Client: The target is the EF-Tu/EF1A C-terminal domain-containing protein from Leifsonia.
Target sequence: MRVQSIRATVRLLPGGRRSPVSLDRGYRPHLVVTDGDPLGVVIRGVGRARLEPGGDEVEVLVELPYDIDYGALVPGATFSVREGPNVIGTGIVLRRRPSER
Starting binder: MMSKEEYDRIYFRLYSKKMRAYEAGADEAYVQKLHDALIPLIADYKRYRRGEVSAEVVRRLGRQYL

Predicted complex (target, then binder):
Amino acid sequence: MRVQSIRATVRLLPGGRRSPVSLDRGYRPHLVVTDGDPLGVVIRGVGRARLEPGGDEVEVLVELPYDIDYGALVPGATFSVREGPNVIGTGIVLRRRPSER
Amino acid sequence: MMSKEEYDRIYFRLYSKKMRAYEAGADEAYVQKLHDALIPLIADYKRYRRGEVSAEVVRRLGRQYL
């Protein structure tokens, strides 16, 4: 089965997490656009293997594996990265693409 | 009857269980399984809000994974 994906940039907020996020294994947060529902995704690295709290934005691959409505994730859309109740990062959709895998 | 607070408690507990497993280096398939479980939980709560299912459907799903 082919998994839809997007390219995005993500930045972790300085006060959000105490530790970096490793992208060596899939990172599984929820993304939220405006007041939308949390959208389950898998984030993987495209070069850098780590997101640092308070660091620069990093380009990532965001896999959209579920049969839910990801329609809000259009190019230019901003989203929050959420871990449960906590907003720990922000991002911007660069482009939407069919899975290359 | 299920309040937003009761639902949030189930959602946050399941999410926390997933994140603790991820941070501890648990098998990726196990972390994925917990990530998958959040999909029907969110969907069933929305159906509950629309009057389509009872609160027990949502609670049972929480109990299954917690």
Structures here are modelled, and whether a change raises, lowers or preserves binding is likewise judged by computation, not measured.

Client: The first round is Q32W + K46Y, both on the binder's helix 2. Gln32 hydrogen-bonds to the target's Arg28 and Tyr66 and lies against Arg28; Lys46 forms a salt bridge with the target's Asp37. Should this pair be considered a gain-of-binding variant?

Consultant: No, it is predicted to lose binding, and by a lot, so the starting design remains the current lead. The model finds no dependable placement for either new side chain. One likely factor is charge: tyrosine cannot replace lysine's salt bridge to Asp37. The pair doesn't show which swap matters more.

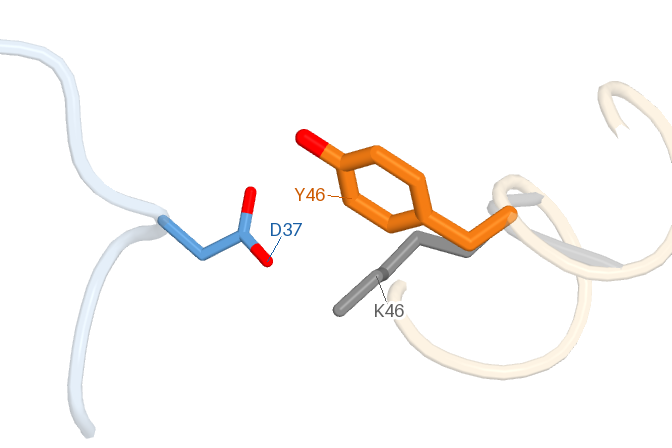
Close-up of K46Y on the earlier design's pose, with the old side chain in gray, the new one in orange and the target's Asp37 in blue. The close-ups each come from a single predicted structure, whose polar contacts are dashed; the discussion ignores those that don't recur across predictions.

Client: Next is E28P + I39L, again on helix 2. Glu28 pairs with the target's Arg28 and Arg44, while Ile39 rests on the target's Tyr66 and Ile68. Does the variant bind more tightly than the current lead?

Consultant: No, it is predicted to bind far less tightly, and the lead stands. The new contacts can't be read with any confidence. Proline has no charge to offer the two arginines, which probably hurts, though the leucine swap came along with it.

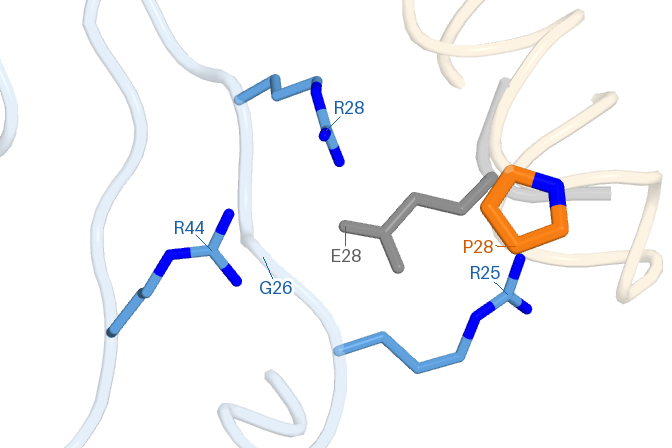
Close-up of E28P on the earlier design's pose, near the target's Arg28 and Arg44.

Client: G25Q + D27Q changes the loop between the helices. Gly25 only grazes the target's Arg25, and Asp27 has no lasting contact. Might this variant be expected to bind more poorly?

Consultant: Yes, much poorer binding is expected, and nothing is carried forward. The modelled complex is too uncertain to show what either glutamine touches. The old contacts are so sparse that they don't explain the size of the drop.

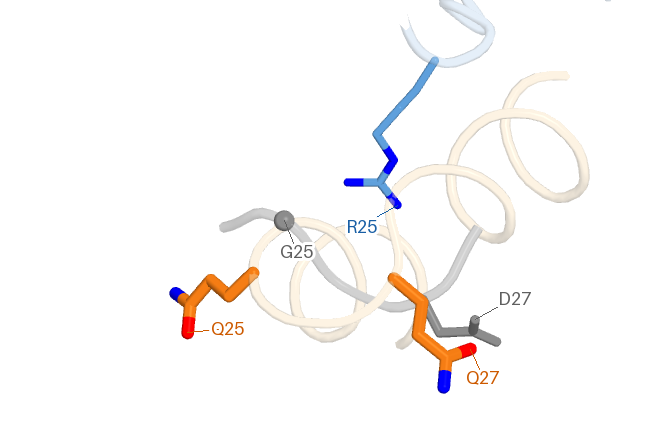
Close-up of G25Q and D27Q on the earlier design's pose, near the target's Arg25.

Client: E28M + H35W returns to helix 2. Glu28 still has its two arginine partners. His35 lies against the target's Arg28, Gly40 and Tyr66, and its side chain hydrogen-bonds to the backbone of Val41. How does this rate as a modification to the binder's binding?

Consultant: Harmful, most likely, and strongly so by the prediction; the lead is unchanged. Neither new side chain settles into a trustworthy position. Methionine is uncharged, so losing the attraction to the arginines is a plausible cause, but the bulkier tryptophan could share the blame.

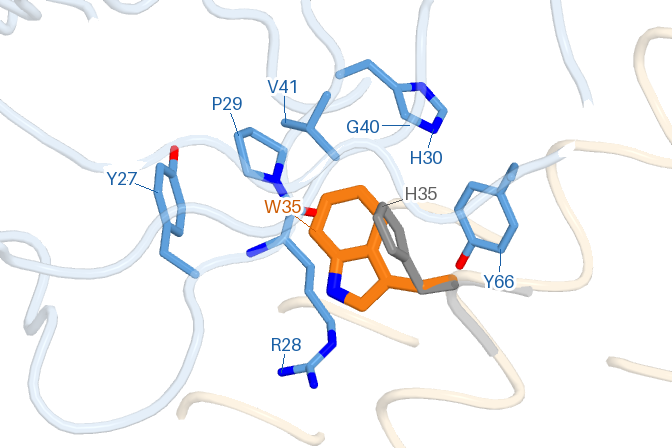
Close-up of H35W on the earlier design's pose, near the target's Arg28, Gly40, Val41 and Tyr66.

Client: Now E23D + G25Y. Glu23, near the end of helix 1, makes a salt bridge with the target's Arg17. Gly25, in the loop, still only grazes Arg25. Should this be considered a gain-of-binding variant?

Consultant: Yes, it is predicted to gain binding, and it becomes the current lead. Asp23 keeps the salt bridge with Arg17, and Tyr25 now lies against the target's Arg25. Elsewhere, the binder's Tyr15 gains contact with Pro29 and its Tyr22 with Arg25. The likely benefit is tyrosine's large aromatic surface where glycine had no side chain, though the two swaps weren't separated.

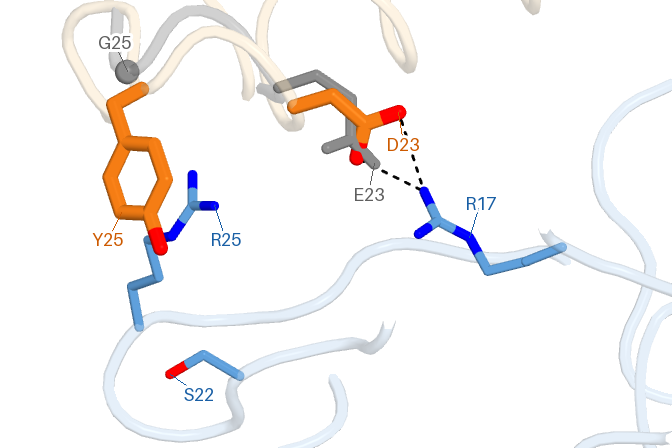
Close-up of E23D and G25Y, near the target's Arg17, Ser22 and Arg25.

Client: On that lead comes E28Y + K46I. Glu28 now pairs with the target's Arg28 and its side chain hydrogen-bonds to the backbone of Gly26. Lys46 keeps its salt bridge with Asp37. Does the variant bind more tightly than the current lead?

Consultant: No, far less tightly, according to the prediction, so the lead holds. No new contacts can be assigned reliably. Both swaps remove a charge that has an opposite partner on the target, which may be why.

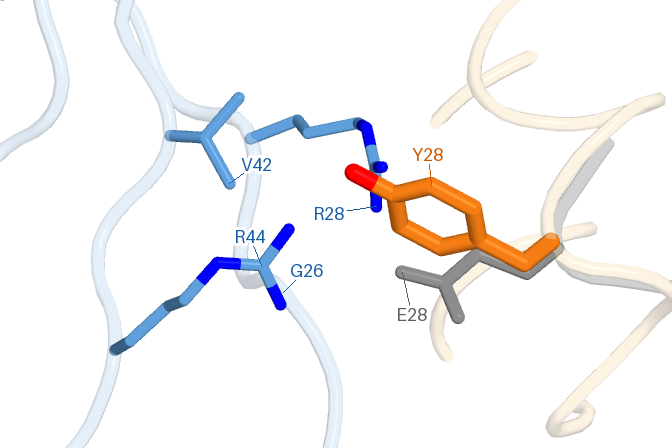
Close-up of E28Y on the earlier design's pose, near the target's Gly26, Arg28 and Arg44.

Client: E28D + V31A is gentler. Glu28 has the contacts just described, and Val31, one turn along helix 2, only brushes Arg28. Might this be expected to bind more poorly?

Consultant: Yes, much poorer binding is expected, and the lead stays. Here the contacts can be followed: Asp28 pairs with the target's Arg25 instead of Arg28, and Ala31 still only brushes Arg28. Tyr15 and Ile42 pick up contacts, while Phe12 and Met19 lose some. Aspartate keeps the charge but is shorter, so it may not reach the same partners.

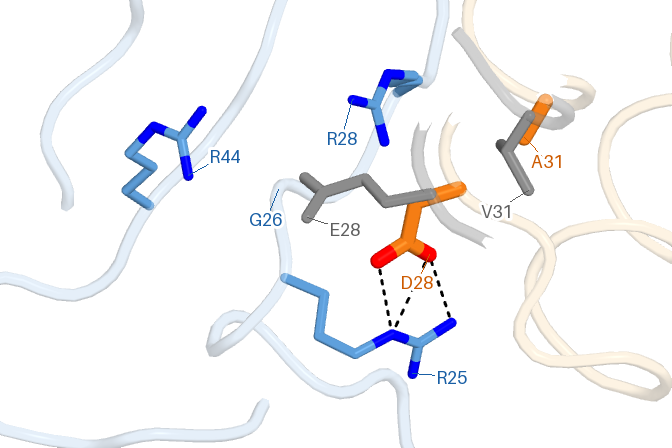
Close-up of E28D and V31A, near the target's Arg25, Gly26, Arg28 and Arg44.

Client: E28N + I39A pairs a polar swap with a trimming one. Glu28 holds Arg28 and the Gly26 backbone; Ile39 rests on the target's Tyr66 and Ile68. How does it rate as a modification to binding?

Consultant: Harmful, most likely, with a large predicted loss; the lead is kept. The modelled interface is too unsure to describe. Asparagine is polar but uncharged, so it can't restore the salt bridge, and alanine also gives up nonpolar surface. Either could contribute.

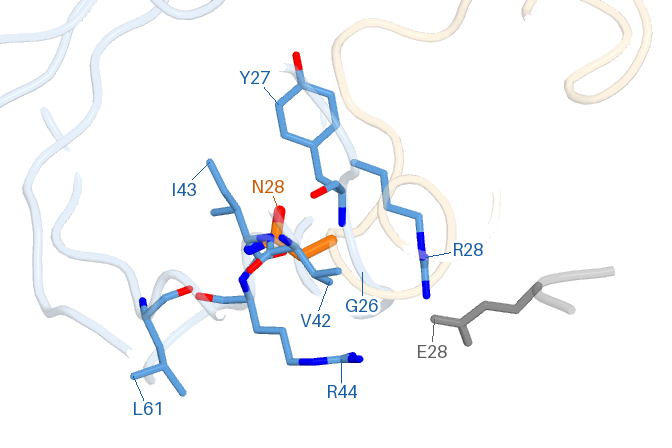
Close-up of E28N on the earlier design's pose, near the target's Gly26, Arg28 and Arg44.

Client: Y15Q + V31S touches both helices. Tyr15, on helix 1, lies against the target's Pro29, His30, Glu83 and Gly84, and its side chain hydrogen-bonds to the backbone of His30 and Arg82. Val31 only brushes Arg28. Is this a gain-of-binding variant?

Consultant: No, a large loss of binding is predicted, and the lead is retained. The model can't place the new side chains securely. Glutamine is polar but lacks the aromatic ring that covers this patch, which is a reasonable suspect given how little Val31 touches.

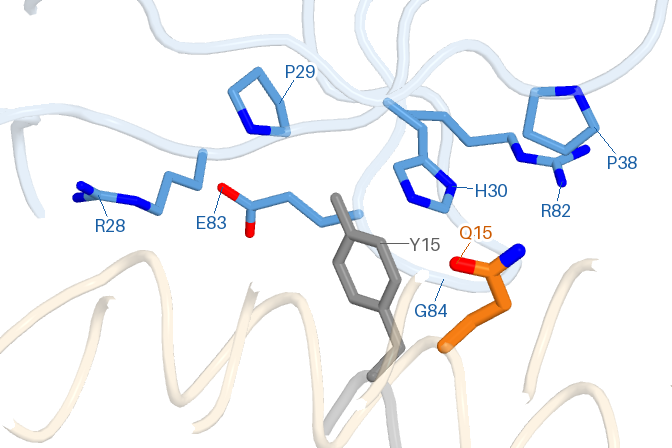
Close-up of Y15Q on the earlier design's pose, near the target's His30, Arg82, Glu83 and Gly84.

Client: Y15F + Y22L keeps a ring at 15 but removes one at 22. Tyr15 has the contacts above. Tyr22, also on helix 1, lies against the target's Val21, Arg25 and Tyr27; its side chain hydrogen-bonds to the Ser22 backbone, and its own backbone to Arg25. Does the variant bind more tightly than the current lead?

Consultant: No, the prediction is for far weaker binding, and the lead remains. Where the new residues would sit is unclear. Phenylalanine lacks the hydroxyl that lets Tyr15 hydrogen-bond, and leucine lacks an aromatic ring; the round can't say which loss counts more.

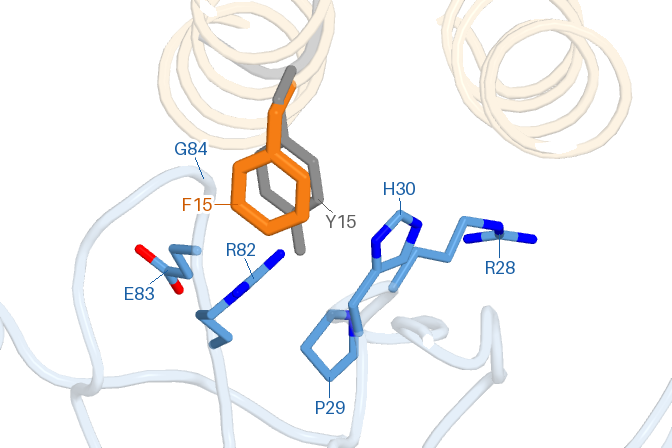
Close-up of Y15F on the earlier design's pose, near the target's His30, Arg82, Glu83 and Gly84.

Client: F12D + Y22F stays on helix 1. Phe12 lies against the target's Gly84 and Pro85. Tyr22 has the contacts just listed. Might this variant be expected to bind more poorly?

Consultant: No, it is expected to bind better, and it becomes the current lead. Asp12 still touches Pro85. Phe22 gives up the hydrogen bond to Ser22 but keeps Val21, Arg25 and Tyr27, plus its backbone bond to Arg25. The binder's Tyr25 gains a hydrogen bond to the target's Asp24, whereas Tyr11 loses His30 and Tyr15 loses Pro29. Keeping an aromatic ring at 22 probably preserves that contact, but the overall gain isn't explained by contacts alone.

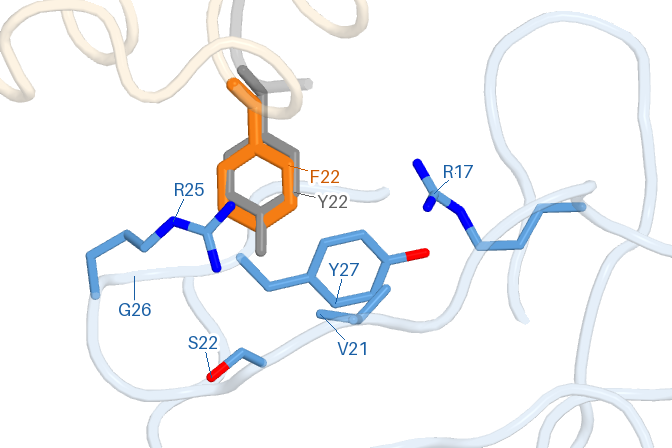
Close-up of Y22F, near the target's Val21, Ser22, Arg25 and Tyr27.

Client: I39V + P40G moves to the middle of helix 2. Ile39 now rests on the target's Tyr66, and Pro40 has no steady contact. How does this pair rate as a modification to binding?

Consultant: Beneficial, most likely, by the prediction, so both swaps are carried forward. Val39 still rests on Tyr66, and Gly40 touches nothing steadily. His35's side chain gains a hydrogen bond to the Arg28 backbone, and Ile42 gains contact with His30 and Pro38. In exchange, Met19 leaves Tyr27 and Asp36 loses its backbone bond to Tyr66. Valine is smaller but still nonpolar, which may be why that contact survives; the glycine's share is unknown.

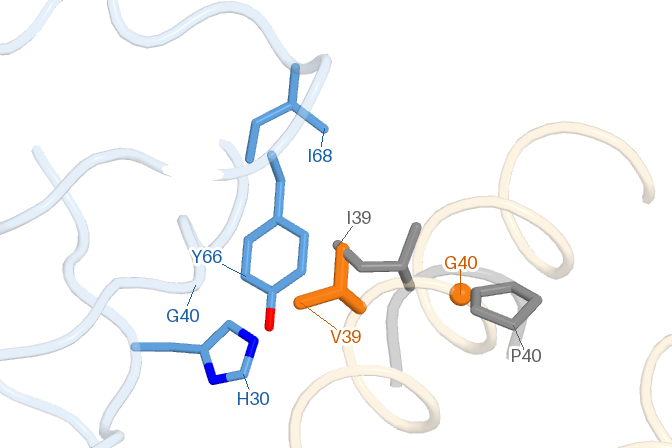
Close-up of I39V and P40G, near the target's His30, Gly40, Tyr66 and Ile68.

Client: Y11S + H35R follows. Tyr11, on helix 1, now lies against the target's Gly84. His35 hydrogen-bonds through its side chain to the backbones of Arg28 and Val41, and lies against Arg28, Gly40 and Tyr66. Is this a gain-of-binding variant?

Consultant: No, it is predicted to lose a great deal of binding, and the lead stands. The model offers no firm picture of the new contacts. Arginine brings a positive charge close to the target's own Arg28, a likely source of repulsion, though the loss of Tyr11's ring may matter too.

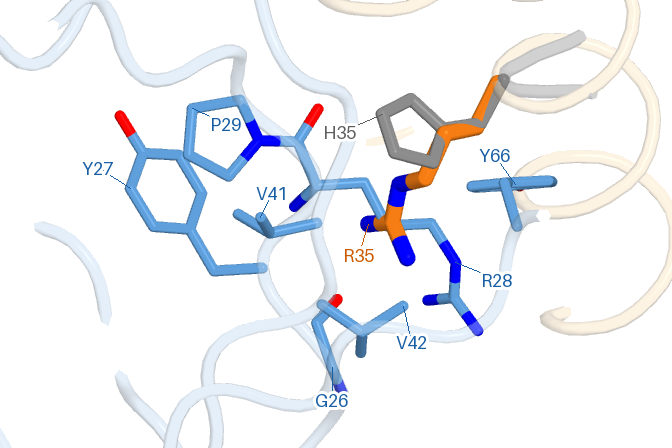
Close-up of H35R on the earlier design's pose, near the target's Arg28, Val41 and Tyr66.

Client: M19H + E28D combines the two helices. Met19 lies against the target's Glu83. Glu28 now pairs with both Arg28 and Arg44 and also hydrogen-bonds to the Gly26 backbone. Does the variant bind more tightly than the current lead?

Consultant: No, much less tightly by the prediction, so the lead is unchanged. His19 does gain hydrogen bonds to the target's Arg17 and Glu83. Asp28 keeps Arg28 but loses Arg44 and Gly26, as might follow from its shorter side chain. The new bonds at 19 don't appear to compensate.

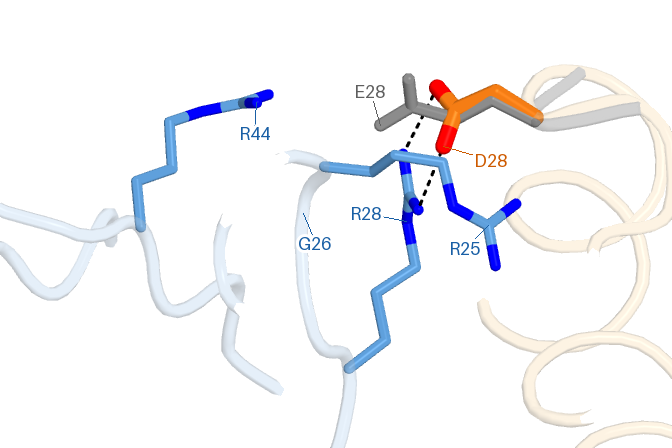
Close-up of E28D, near the target's Gly26, Arg28 and Arg44.

Client: Y11F + E28K is next. Tyr11 lies against Gly84, and Glu28 has the two arginines and Gly26. Might this be expected to bind more poorly?

Consultant: Yes, far poorer binding is expected, and neither swap is kept. The modelled contacts are too shaky to report. Lysine would face two positive arginines where there was a negative charge, so repulsion is the likely problem. Y11F is the milder change, but its effect isn't isolated.

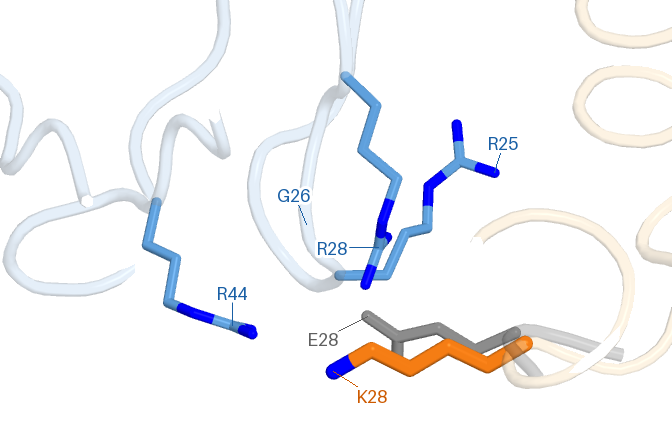
Close-up of E28K on the earlier design's pose, near the target's Gly26, Arg28 and Arg44.

Client: D12M + M19R changes two helix 1 positions. Asp12 lies against the target's Pro85, and Met19 against Glu83. How does it rate as a modification to binding?

Consultant: Harmful, most likely, with a large predicted drop; the lead stays. Neither new residue has a believable position. An arginine might have been expected to suit the negative Glu83, so the known contacts don't account for this result.

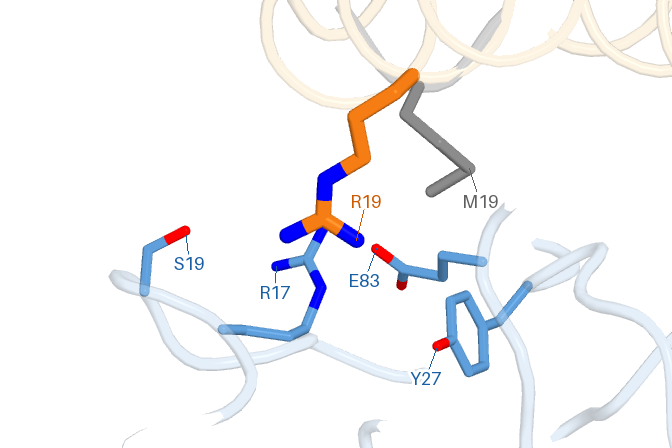
Close-up of M19R on the earlier design's pose, near the target's Arg17, Ser19, Tyr27 and Glu83.

Client: D23V + L38I pairs a charge removal with a subtle reshaping. Asp23, on helix 1, holds the salt bridge with the target's Arg17; Leu38, on helix 2, only skims His30. Is this a gain-of-binding variant?

Consultant: No, binding is predicted to fall sharply, and the lead is kept. The new arrangement can't be resolved. Valine can't form a salt bridge with Arg17, which is the more obvious loss, though L38I isn't cleared.

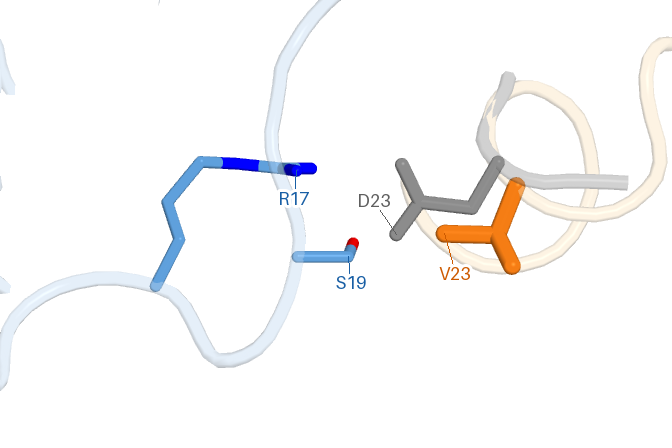
Close-up of D23V on the earlier design's pose, near the target's Arg17 and Ser19.

Client: F22D + E28R alters charge at two places. Phe22 lies against the target's Val21, Arg25 and Tyr27, with a backbone bond to Arg25. Glu28 keeps its arginine pairs and Gly26. Does the variant bind more tightly than the current lead?

Consultant: No, far less tightly, the prediction says, and the lead holds. There is no settled pose to read. Arginine at 28 would set like charges against Arg28 and Arg44, and aspartate at 22 removes the ring; both plausibly hurt.

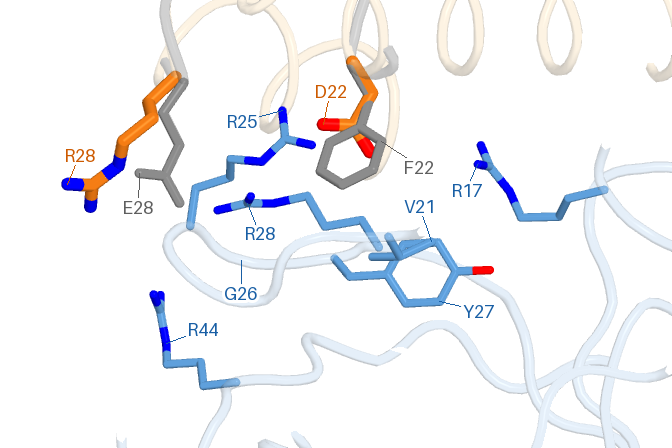
Close-up of F22D and E28R on the earlier design's pose, near the target's Val21, Arg25, Tyr27, Arg28 and Arg44.

Client: Y25E + H35I changes the loop and helix 2. Tyr25 lies against the target's Arg25. His35 has its side-chain bonds to the Arg28 and Val41 backbones and its contacts with Arg28, Gly40 and Tyr66. Might this be expected to bind more poorly?

Consultant: Yes, much poorer binding is expected, and the lead is unchanged. The new contacts remain undetermined. Isoleucine's side chain can't hydrogen-bond, so His35's polar contacts would go. Glutamate could in principle attract Arg25, but it lacks tyrosine's ring.

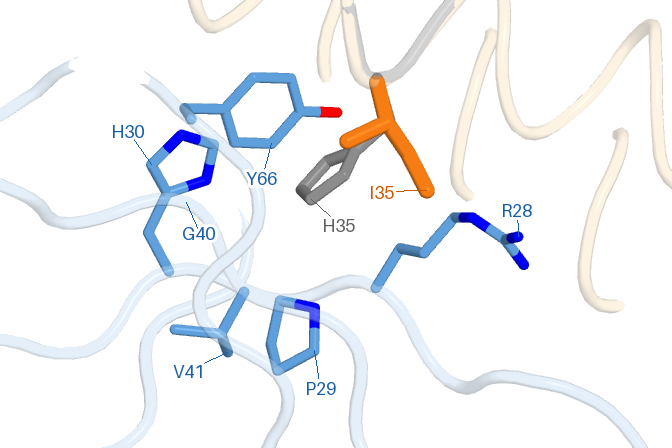
Close-up of H35I on the earlier design's pose, near the target's Arg28, Gly40, Val41 and Tyr66.

Client: Which design leads at the end?

Consultant: The one carrying E23D + G25Y + F12D + Y22F + I39V + P40G, predicted to bind far better than the starting design. Whether it really binds is unknown.
Final design: MMSKEEYDRIYDRLYSKKMRAFDAYADEAYVQKLHDALVGLIADYKRYRRGEVSAEVVRRLGRQYL

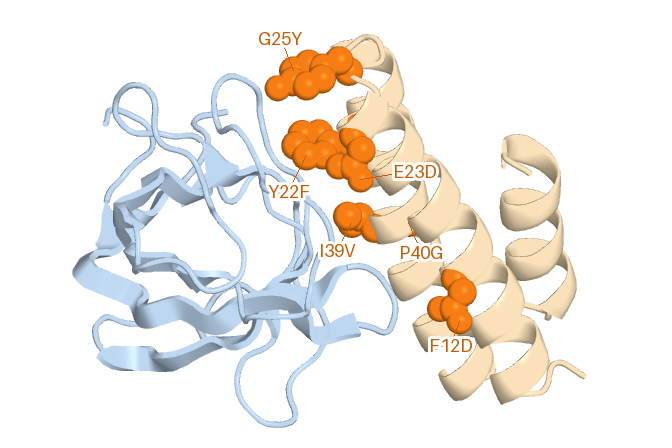
The whole final complex, with the target in pale blue, the binder in pale orange and the side chains that differ from the start as orange spheres.

Client: So what does this target want from a binder?

Consultant: The predictions favor negative charge facing its arginines. Position 28 is the clearest case: glutamate reaches Arg28, Arg44 and the Gly26 backbone, and every replacement tried there, whether shorter, uncharged or positive, came with a large predicted loss, though always alongside another swap. At 23, an acid should face Arg17; aspartate works in the lead, and valine sits in a losing pair.

Aromatic side chains suit 15, 22 and 25. Tyr15 seems to need both its ring and its hydroxyl, while 22 tolerates phenylalanine but not, it appears, leucine or aspartate. At 25, tyrosine covers the target's Arg25 better than glycine.

On helix 2, keep His35, which combines hydrogen bonding with close contact; tryptophan, arginine and isoleucine all appear in losing pairs. Position 39 wants a modest nonpolar side chain against Tyr66, with valine in the lead. Lys46 suits Asp37, and uncharged substitutes look risky.

Avoid positive charge near Arg28 and Arg44, and avoid trading away rings on helix 1. Hold the lessons at 11, 12, 19 and 40 more loosely, because paired swaps leave their individual effects open.